# Designing a nanobody against a Methylocystaceae head-tail adaptor protein

Target: MRAGRLDRAIAIERLGAMDIDLDGVPLDTWTTLATVPAEVVQVAADEFLTGAGVSQSTTIIFRVRYLDGLQETDRVRFNGRAYGVTSLVELGRREGLEIRATTKAADALG

Starting nanobody (numbered sequentially, not by an antibody scheme): DVQLVESGGGLVQPGGSLRLSCAASESLANILIMAWYRQGPGEQRELVAVINLLGETKYADSVKGRFTISRDNAKNMVYLLMSNLRPEDTAVYYCNRESKDPWGQGTQVTVSS

A model of the two together, with the target as the first chain:
């Protein structure tokens, strides 16, 4: 992974990951675990139906230097918007990580 | 796999201090969360402190104000500074990356008169 192509920044966020003081109570607080340089490889927009009508989702593929511990339950914050991780693919031998993330997980009405 | 080696444990009197060290076989700059755990006699392993890549920390209530977790990415080391130690802090202490195998052997801390 060449650093010159990592010309954007993303934040890695995790729901409740750092709250070890509150036993048994789920928290809906997202904690920023890291801010890392990233390459935006691809952006795609889709439409989908919800109970509130038609909604749009954006899927972005990011490339970053290798990070251990990123989970598919995490999200990426990019340009102020949250994208839920949907897949993680290691690039090379622990050289990089490709992150597929979408707003659908963050914007969907339950 | 990430190999982890804990050191710095020992026998101390109540009120004493120790600094535990954790060496990792892989660069800590690539690990989102490092943590310290402890396991007392006949107990389950419990989380003590965590630190993320931004340097933010959280502590179990039982150690808050007495223990400090830190990381030195240049030396590839994680530390746990323990102050004002109590007999109930007696345990084998382990560092890990969110309870993932393999674990190290740990380092014994014994607080006794």

Every structure, gain, loss and tie described here is computed rather than measured.

## Step 1: R to P at position 97

What happens if proline replaces CDR3's R97, which lies against target D68 and forms a salt bridge with it?

Predicted binding is weaker than for the starting design, which remains the baseline. P97 only grazes D68, so the lost charge pairing is a likely cause.

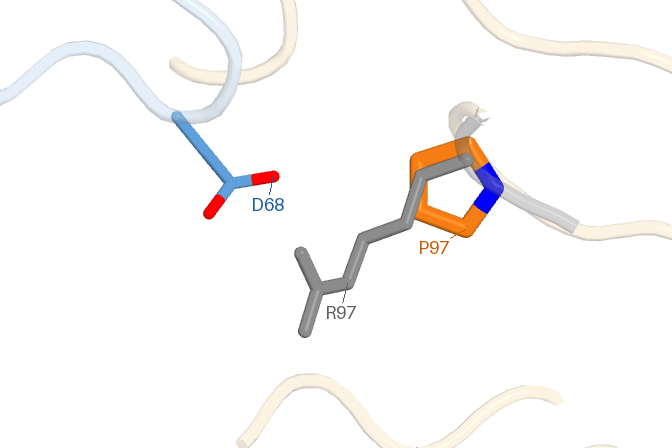
R to P at position 97 beside target D68, with the old side chain gray, the new one orange and target residues blue. The close-ups each come from a single predicted structure, whose polar contacts are dashed; some don't hold up in repeat predictions, and the text doesn't count them.

## Step 2: Y to F at position 59

CDR2's Y59 just brushes target I20. Does its hydroxyl matter?

Predicted binding is essentially unchanged, and the baseline stays. F59 makes the same faint contact, suggesting that the hydroxyl contributes little.

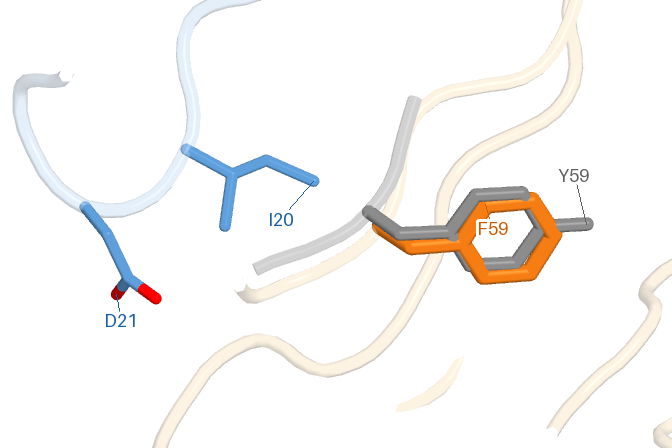
Y to F at position 59, with target I20 and D21.

## Step 3: L to V at position 28, E to Q at 56, K to R at 100

CDR1's L28 has no steady target contact, CDR2's E56 skims target M18, T31 and T32, and CDR3's K100 skims target D68 and G69. How do these conservative replacements fare?

Predicted binding is improved, and all three enter the baseline. V28 and Q56 behave like their predecessors, while R100 forms a salt bridge with D68. That bridge may explain the gain, though no replacement is tested alone.

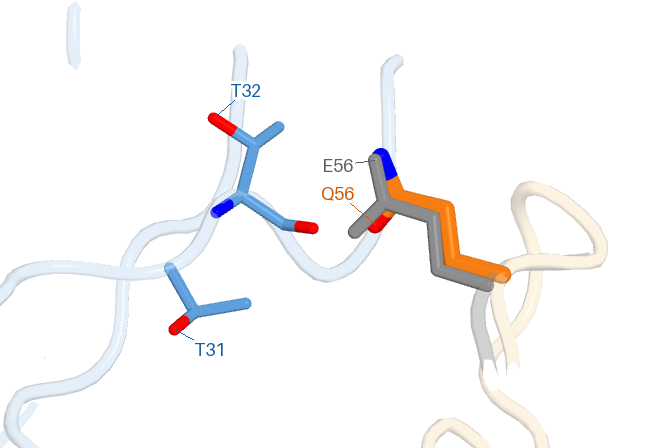
E to Q at position 56, with target T31 and T32.

## Step 4: N to D at position 30, I to P at 31, L to I at 54

In CDR1, N30 shares a backbone hydrogen bond with target D68, which I31 grazes. CDR2's L54 rests against target T32, L33 and A34. What follows from replacing all three?

Predicted binding is much weaker. The variant cannot be placed reliably on the target, so contacts offer no explanation.

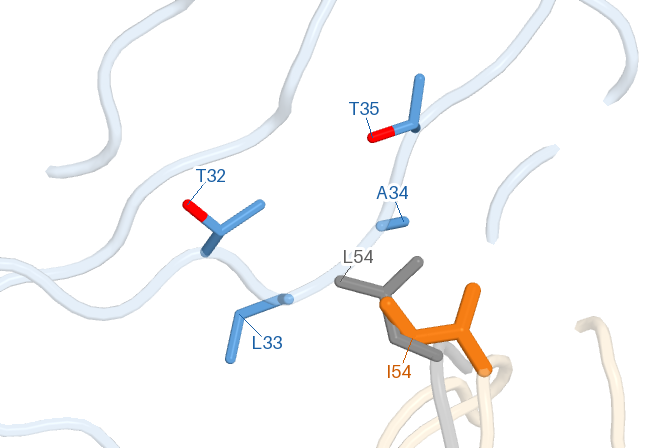
L to I at position 54, overlaid on the earlier design's pose, with target T32 to T35.

## Step 5: N to T at position 52, L to T at 53, R to M at 100

CDR2's N52 hydrogen-bonds to target T32's backbone and touches target L33. Neighboring L53 pairs backbones with L33 and covers target A34, while R100 bridges to D68. What do these replacements do?

The combination is computed to be unfavorable. T52 touches target M18 and L33, and T53 hydrogen-bonds to L33's backbone, but the A34 packing and position 100's salt bridge disappear. Either loss could contribute.

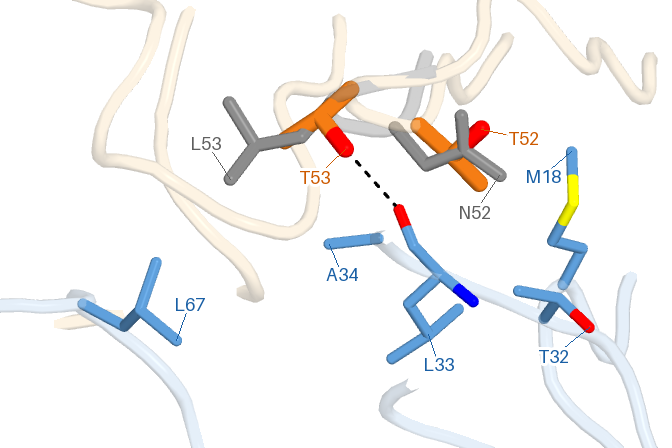
N to T at position 52 and L to T at 53, with target M18, T32, L33, A34 and L67.

## Step 6: E to D at position 98

CDR3's E98 forms a salt bridge with target R14. Can a shorter acid stand in?

Predicted binding is sharply reduced. D98 has no steady target contact and probably cannot reach R14, although that alone may not explain so large a drop.

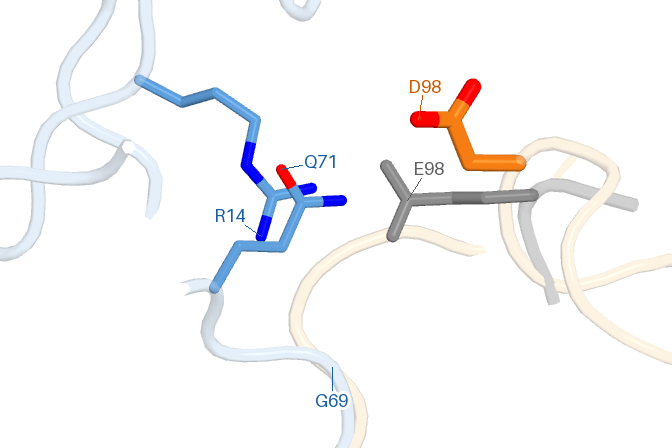
E to D at position 98, with target R14, G69 and Q71.

## Step 7: L to E at position 54

How does an acid fare in place of L54, which rests on the target strand at T32, L33 and A34?

Predicted binding is stronger, and E54 joins the baseline. It keeps that packing, pairs backbones with L33, and hydrogen-bonds to target T35's backbone and side chain. Glutamate's carbon stem probably substitutes for leucine while its carboxylate reaches polar partners.

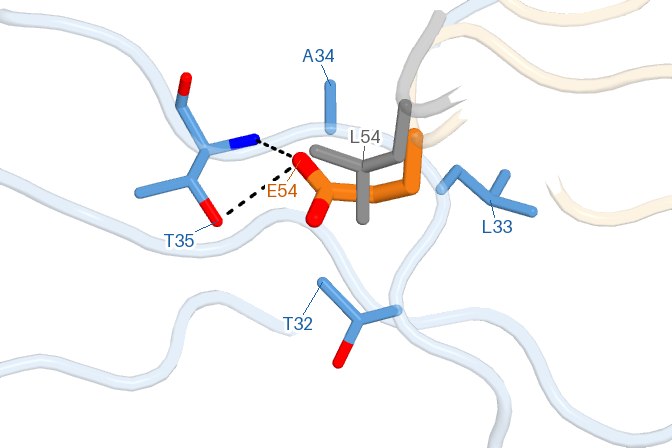
L to E at position 54, with target T32 to T35.

## Step 8: I to R at position 31, L to I at 32, V to I at 50

I31 grazes target D68. CDR1's L32 pairs backbones with D68 and nestles against target G69 and L70, while CDR2's V50 touches target M18. What comes of changing them together?

The set is predicted to diminish binding. Yet R31 leans on D68, I32 adds target L33, I50 adds target I20, and binder N30 gains target Y66. These added contacts leave the decline unexplained.

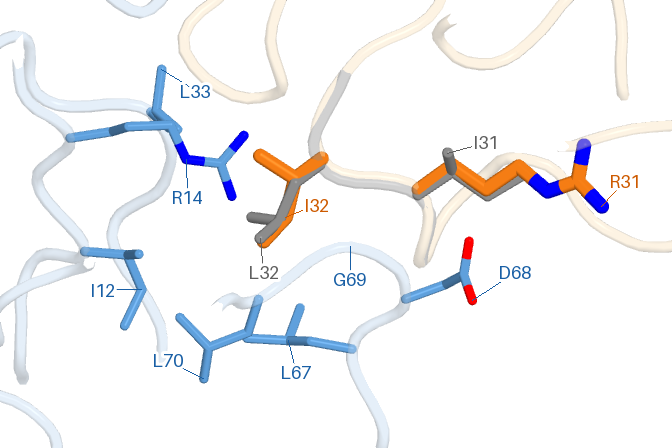
L to I at position 32 and I to R at 31, with target residues including L33, D68, G69 and L70.

## Step 9: E to R at position 54

E54 lies along target T32 to A34 and hydrogen-bonds to L33 and T35. What does reversing its charge do?

Predicted binding is far weaker. R54 retains T32 and the backbone bond to L33 but loses the other packing and the T35 bonds. Arginine is bulkier and cannot accept hydrogen bonds like a carboxylate, which likely explains this.

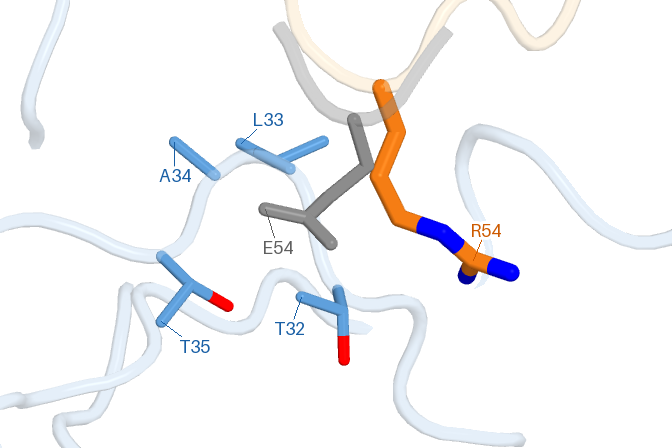
E to R at position 54, with target T32 to T35.

## Step 10: L to E at position 32, Q to F at 56, K to L at 58

L32 engages target D68 to L70. In CDR2, Q56 skims target M18, T31 and T32, and K58 lies against target M18 and I20. How does this redistribution of charge fare?

It is computed to be strongly unfavorable, and no dependable bound arrangement emerges. An acid near D68 might be repelled, but the replacements cannot be separated.

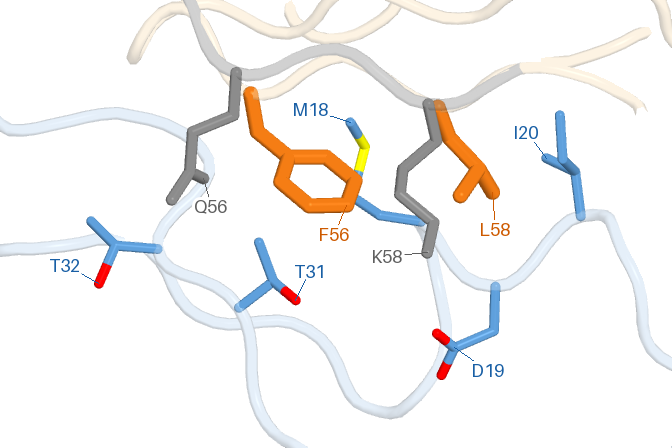
K to L at position 58 and Q to F at 56, overlaid on the earlier design's pose, with target M18, D19, I20, T31 and T32.

## Step 11: L to F at position 32, I to W at 33, R to N at 97

L32 sits against target D68 to L70, CDR1's I33 touches target L33, and R97 bridges to D68. What is the effect of two aromatics and an amide?

Predicted binding is greatly reduced, and the modelled complex is uncertain. Crowding in CDR1 and removal of R97's charge are both plausible causes.

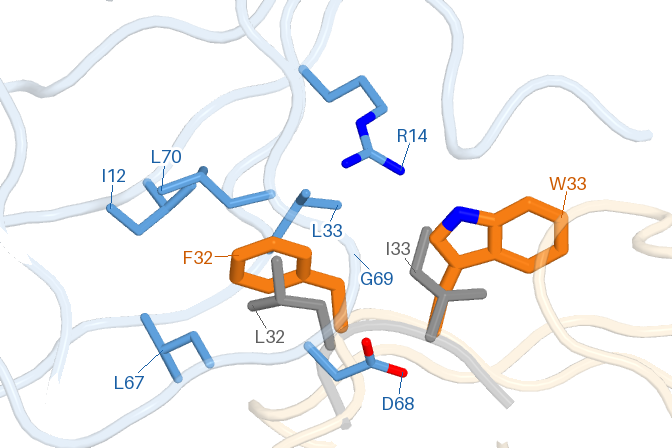
L to F at position 32 and I to W at 33, with target residues including L33, D68, G69 and L70.

## Step 12: N to E at position 30, I to G at 31, E to R at 98

N30 pairs backbones with target D68, I31 grazes it, and E98 bridges to target R14. How does the interface respond?

Predicted binding is much weaker. E30 keeps the backbone bond, touches target Y66 and L67, and bridges to target R94. G31 still grazes D68, and binder L32 trades G69 for L67. R98 turns to the backbone of target A17 and D19. Repulsion from R14 or glycine's flexibility might outweigh the new contacts.

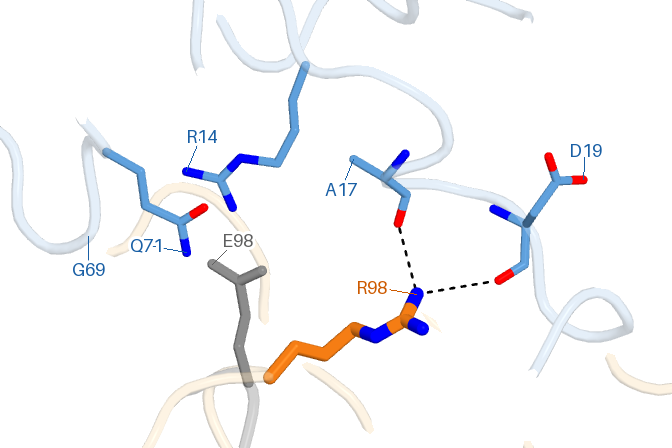
E to R at position 98, with target R14, A17, D19, G69 and Q71.

## Step 13: I to V at position 31, L to F at 32, I to L at 33

I31 and L32 meet the target's D68 loop, and I33 meets target L33. What if all three change shape but stay hydrophobic?

The set is predicted to diminish binding severely and yields no trustworthy placement. F32 also appears in step 11, making it a suspect without isolating it.

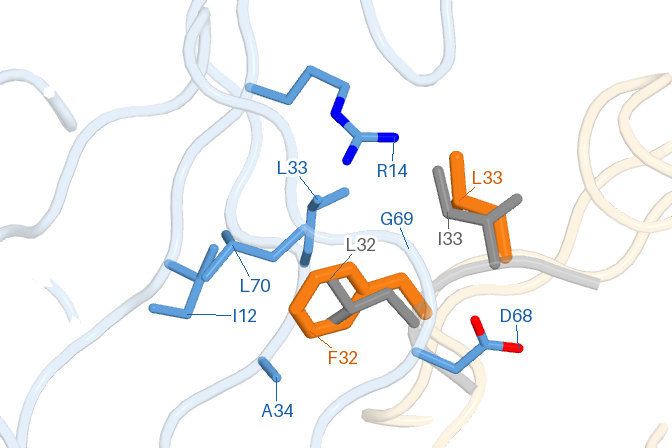
L to F at position 32 and I to L at 33, with target residues including L33, D68, G69 and L70.

## Step 14: R to F at position 97

R97 both lies against target D68 and pairs with its charge. Can an aromatic ring serve here?

Predicted binding is reduced. Like proline, F97 makes only glancing contact with D68, suggesting that arginine's charge matters more than its bulk.

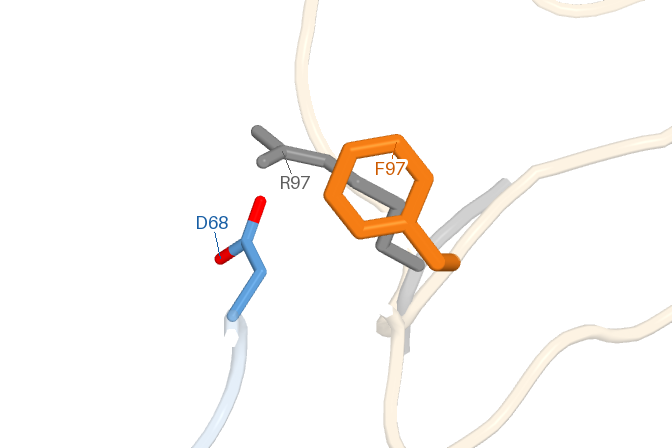
R to F at position 97, with target D68.

## Step 15: L to R at position 53, Y to H at 59, R to V at 100

L53 engages target L33 and A34, Y59 brushes target I20 and D21, and R100 bridges to D68. What happens when arginine leaves one site and enters another?

The combination is computed to be highly unfavorable. R53 and H59 preserve the old contacts, and binder L32 gains target L67, but V100 loses steady contact. As in step 5, the missing bridge may contribute, though position 53 changes both times too.

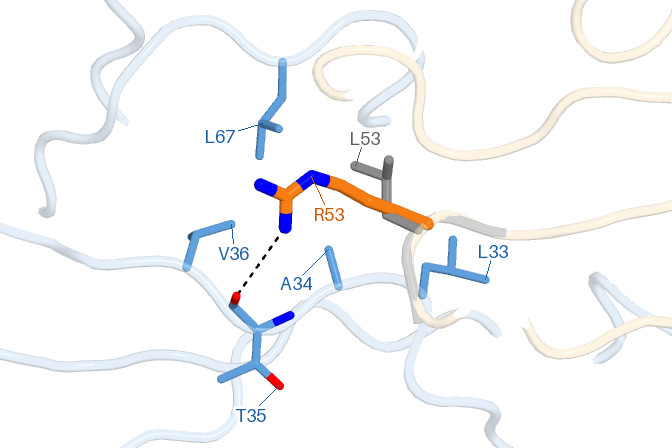
L to R at position 53, with target L33 to V36 and L67.

## Step 16: N to L at position 52

N52 touches target M18 and L33 and hydrogen-bonds to T32's backbone. How does a nonpolar residue of similar size compare?

The replacement is predicted to boost binding and enters the baseline. L52 gives up the hydrogen bond but keeps M18 and L33, while binder L32 gains packing against target L67 and D68. Leucine probably suits its hydrophobic neighbors better than an amide does.

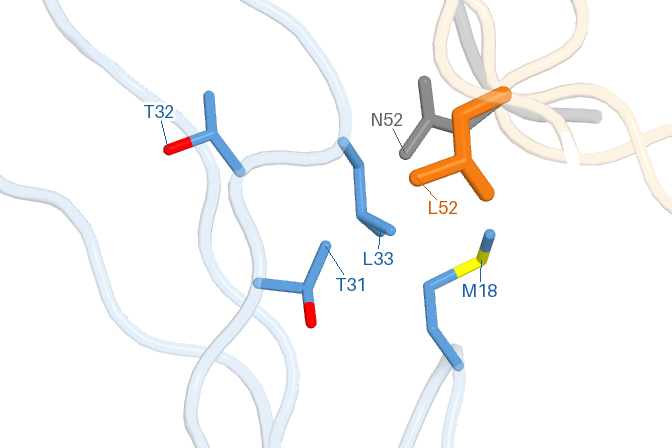
N to L at position 52, with target M18, T31, T32 and L33.

## Step 17: L to W at position 32

L32 now fits against target L33 and L67 to L70, pairing backbones with D68. How does tryptophan fare there?

Predicted binding is far weaker, with no reliable bound structure. The site is probably too tight for a large ring, consistent with both F32 variants.

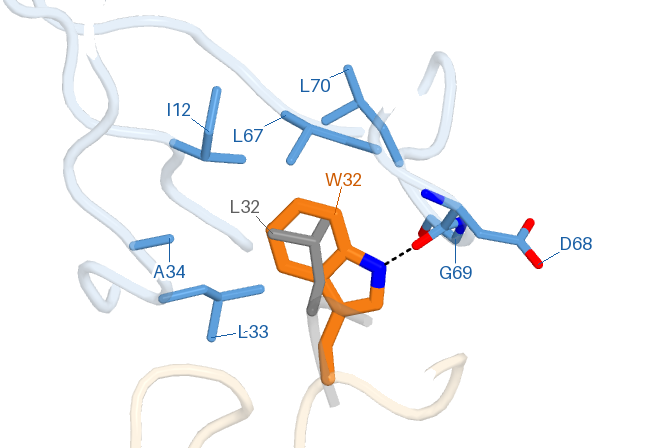
L to W at position 32, with target I12, L33, A34 and L67 to L70.

## Step 18: E to F at position 98

What happens when an uncharged ring replaces E98, the salt-bridge partner of target R14?

Predicted binding is about the same, so the baseline keeps E98. F98 merely brushes target A17. The bridge therefore seems dispensable here, and the contacts do not explain why aspartate fares so much worse in step 6.

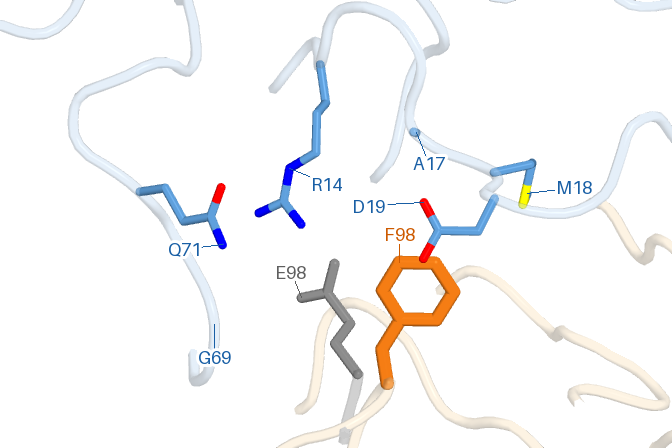
E to F at position 98, with target R14, A17, M18, D19, G69 and Q71.

## The resulting design

The best design carries V28, L52, E54, Q56 and R100. Its predicted binding is much stronger than the starting nanobody's, and its interface is modelled with confidence.

Final sequence: DVQLVESGGGLVQPGGSLRLSCAASESVANILIMAWYRQGPGEQRELVAVILLEGQTKYADSVKGRFTISRDNAKNMVYLLMSNLRPEDTAVYYCNRESRDPWGQGTQVTVSS

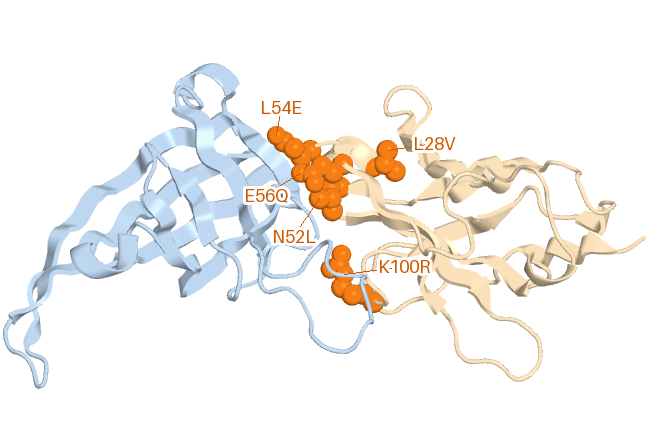
The final complex, with the target pale blue, the binder pale orange and side chains differing from the start as orange spheres.

## What this target wants from a binder

At the target's D68 loop, the predictions favor arginine at binder position 97, probably arginine at 100, and leucine at 32, with backbone bonds from N30 and L32.

Along the target's T32 to T35 strand, they favor leucine at 52, between M18 and L33, and glutamate at 54, reaching T35. Binder L53 adds backbone pairing. Binder I33, L47, V50 and K58 cover the hydrophobic patch of target L33, M18 and I20, and E26 pairs with target R94, though none of these is tested alone.

The predictions argue against aromatic bulk at 32, arginine at 54, uncharged residues at 97 and aspartate at 98, while tolerating phenylalanine at 59 or 98. Extra contacts alone do not ensure stronger predicted binding.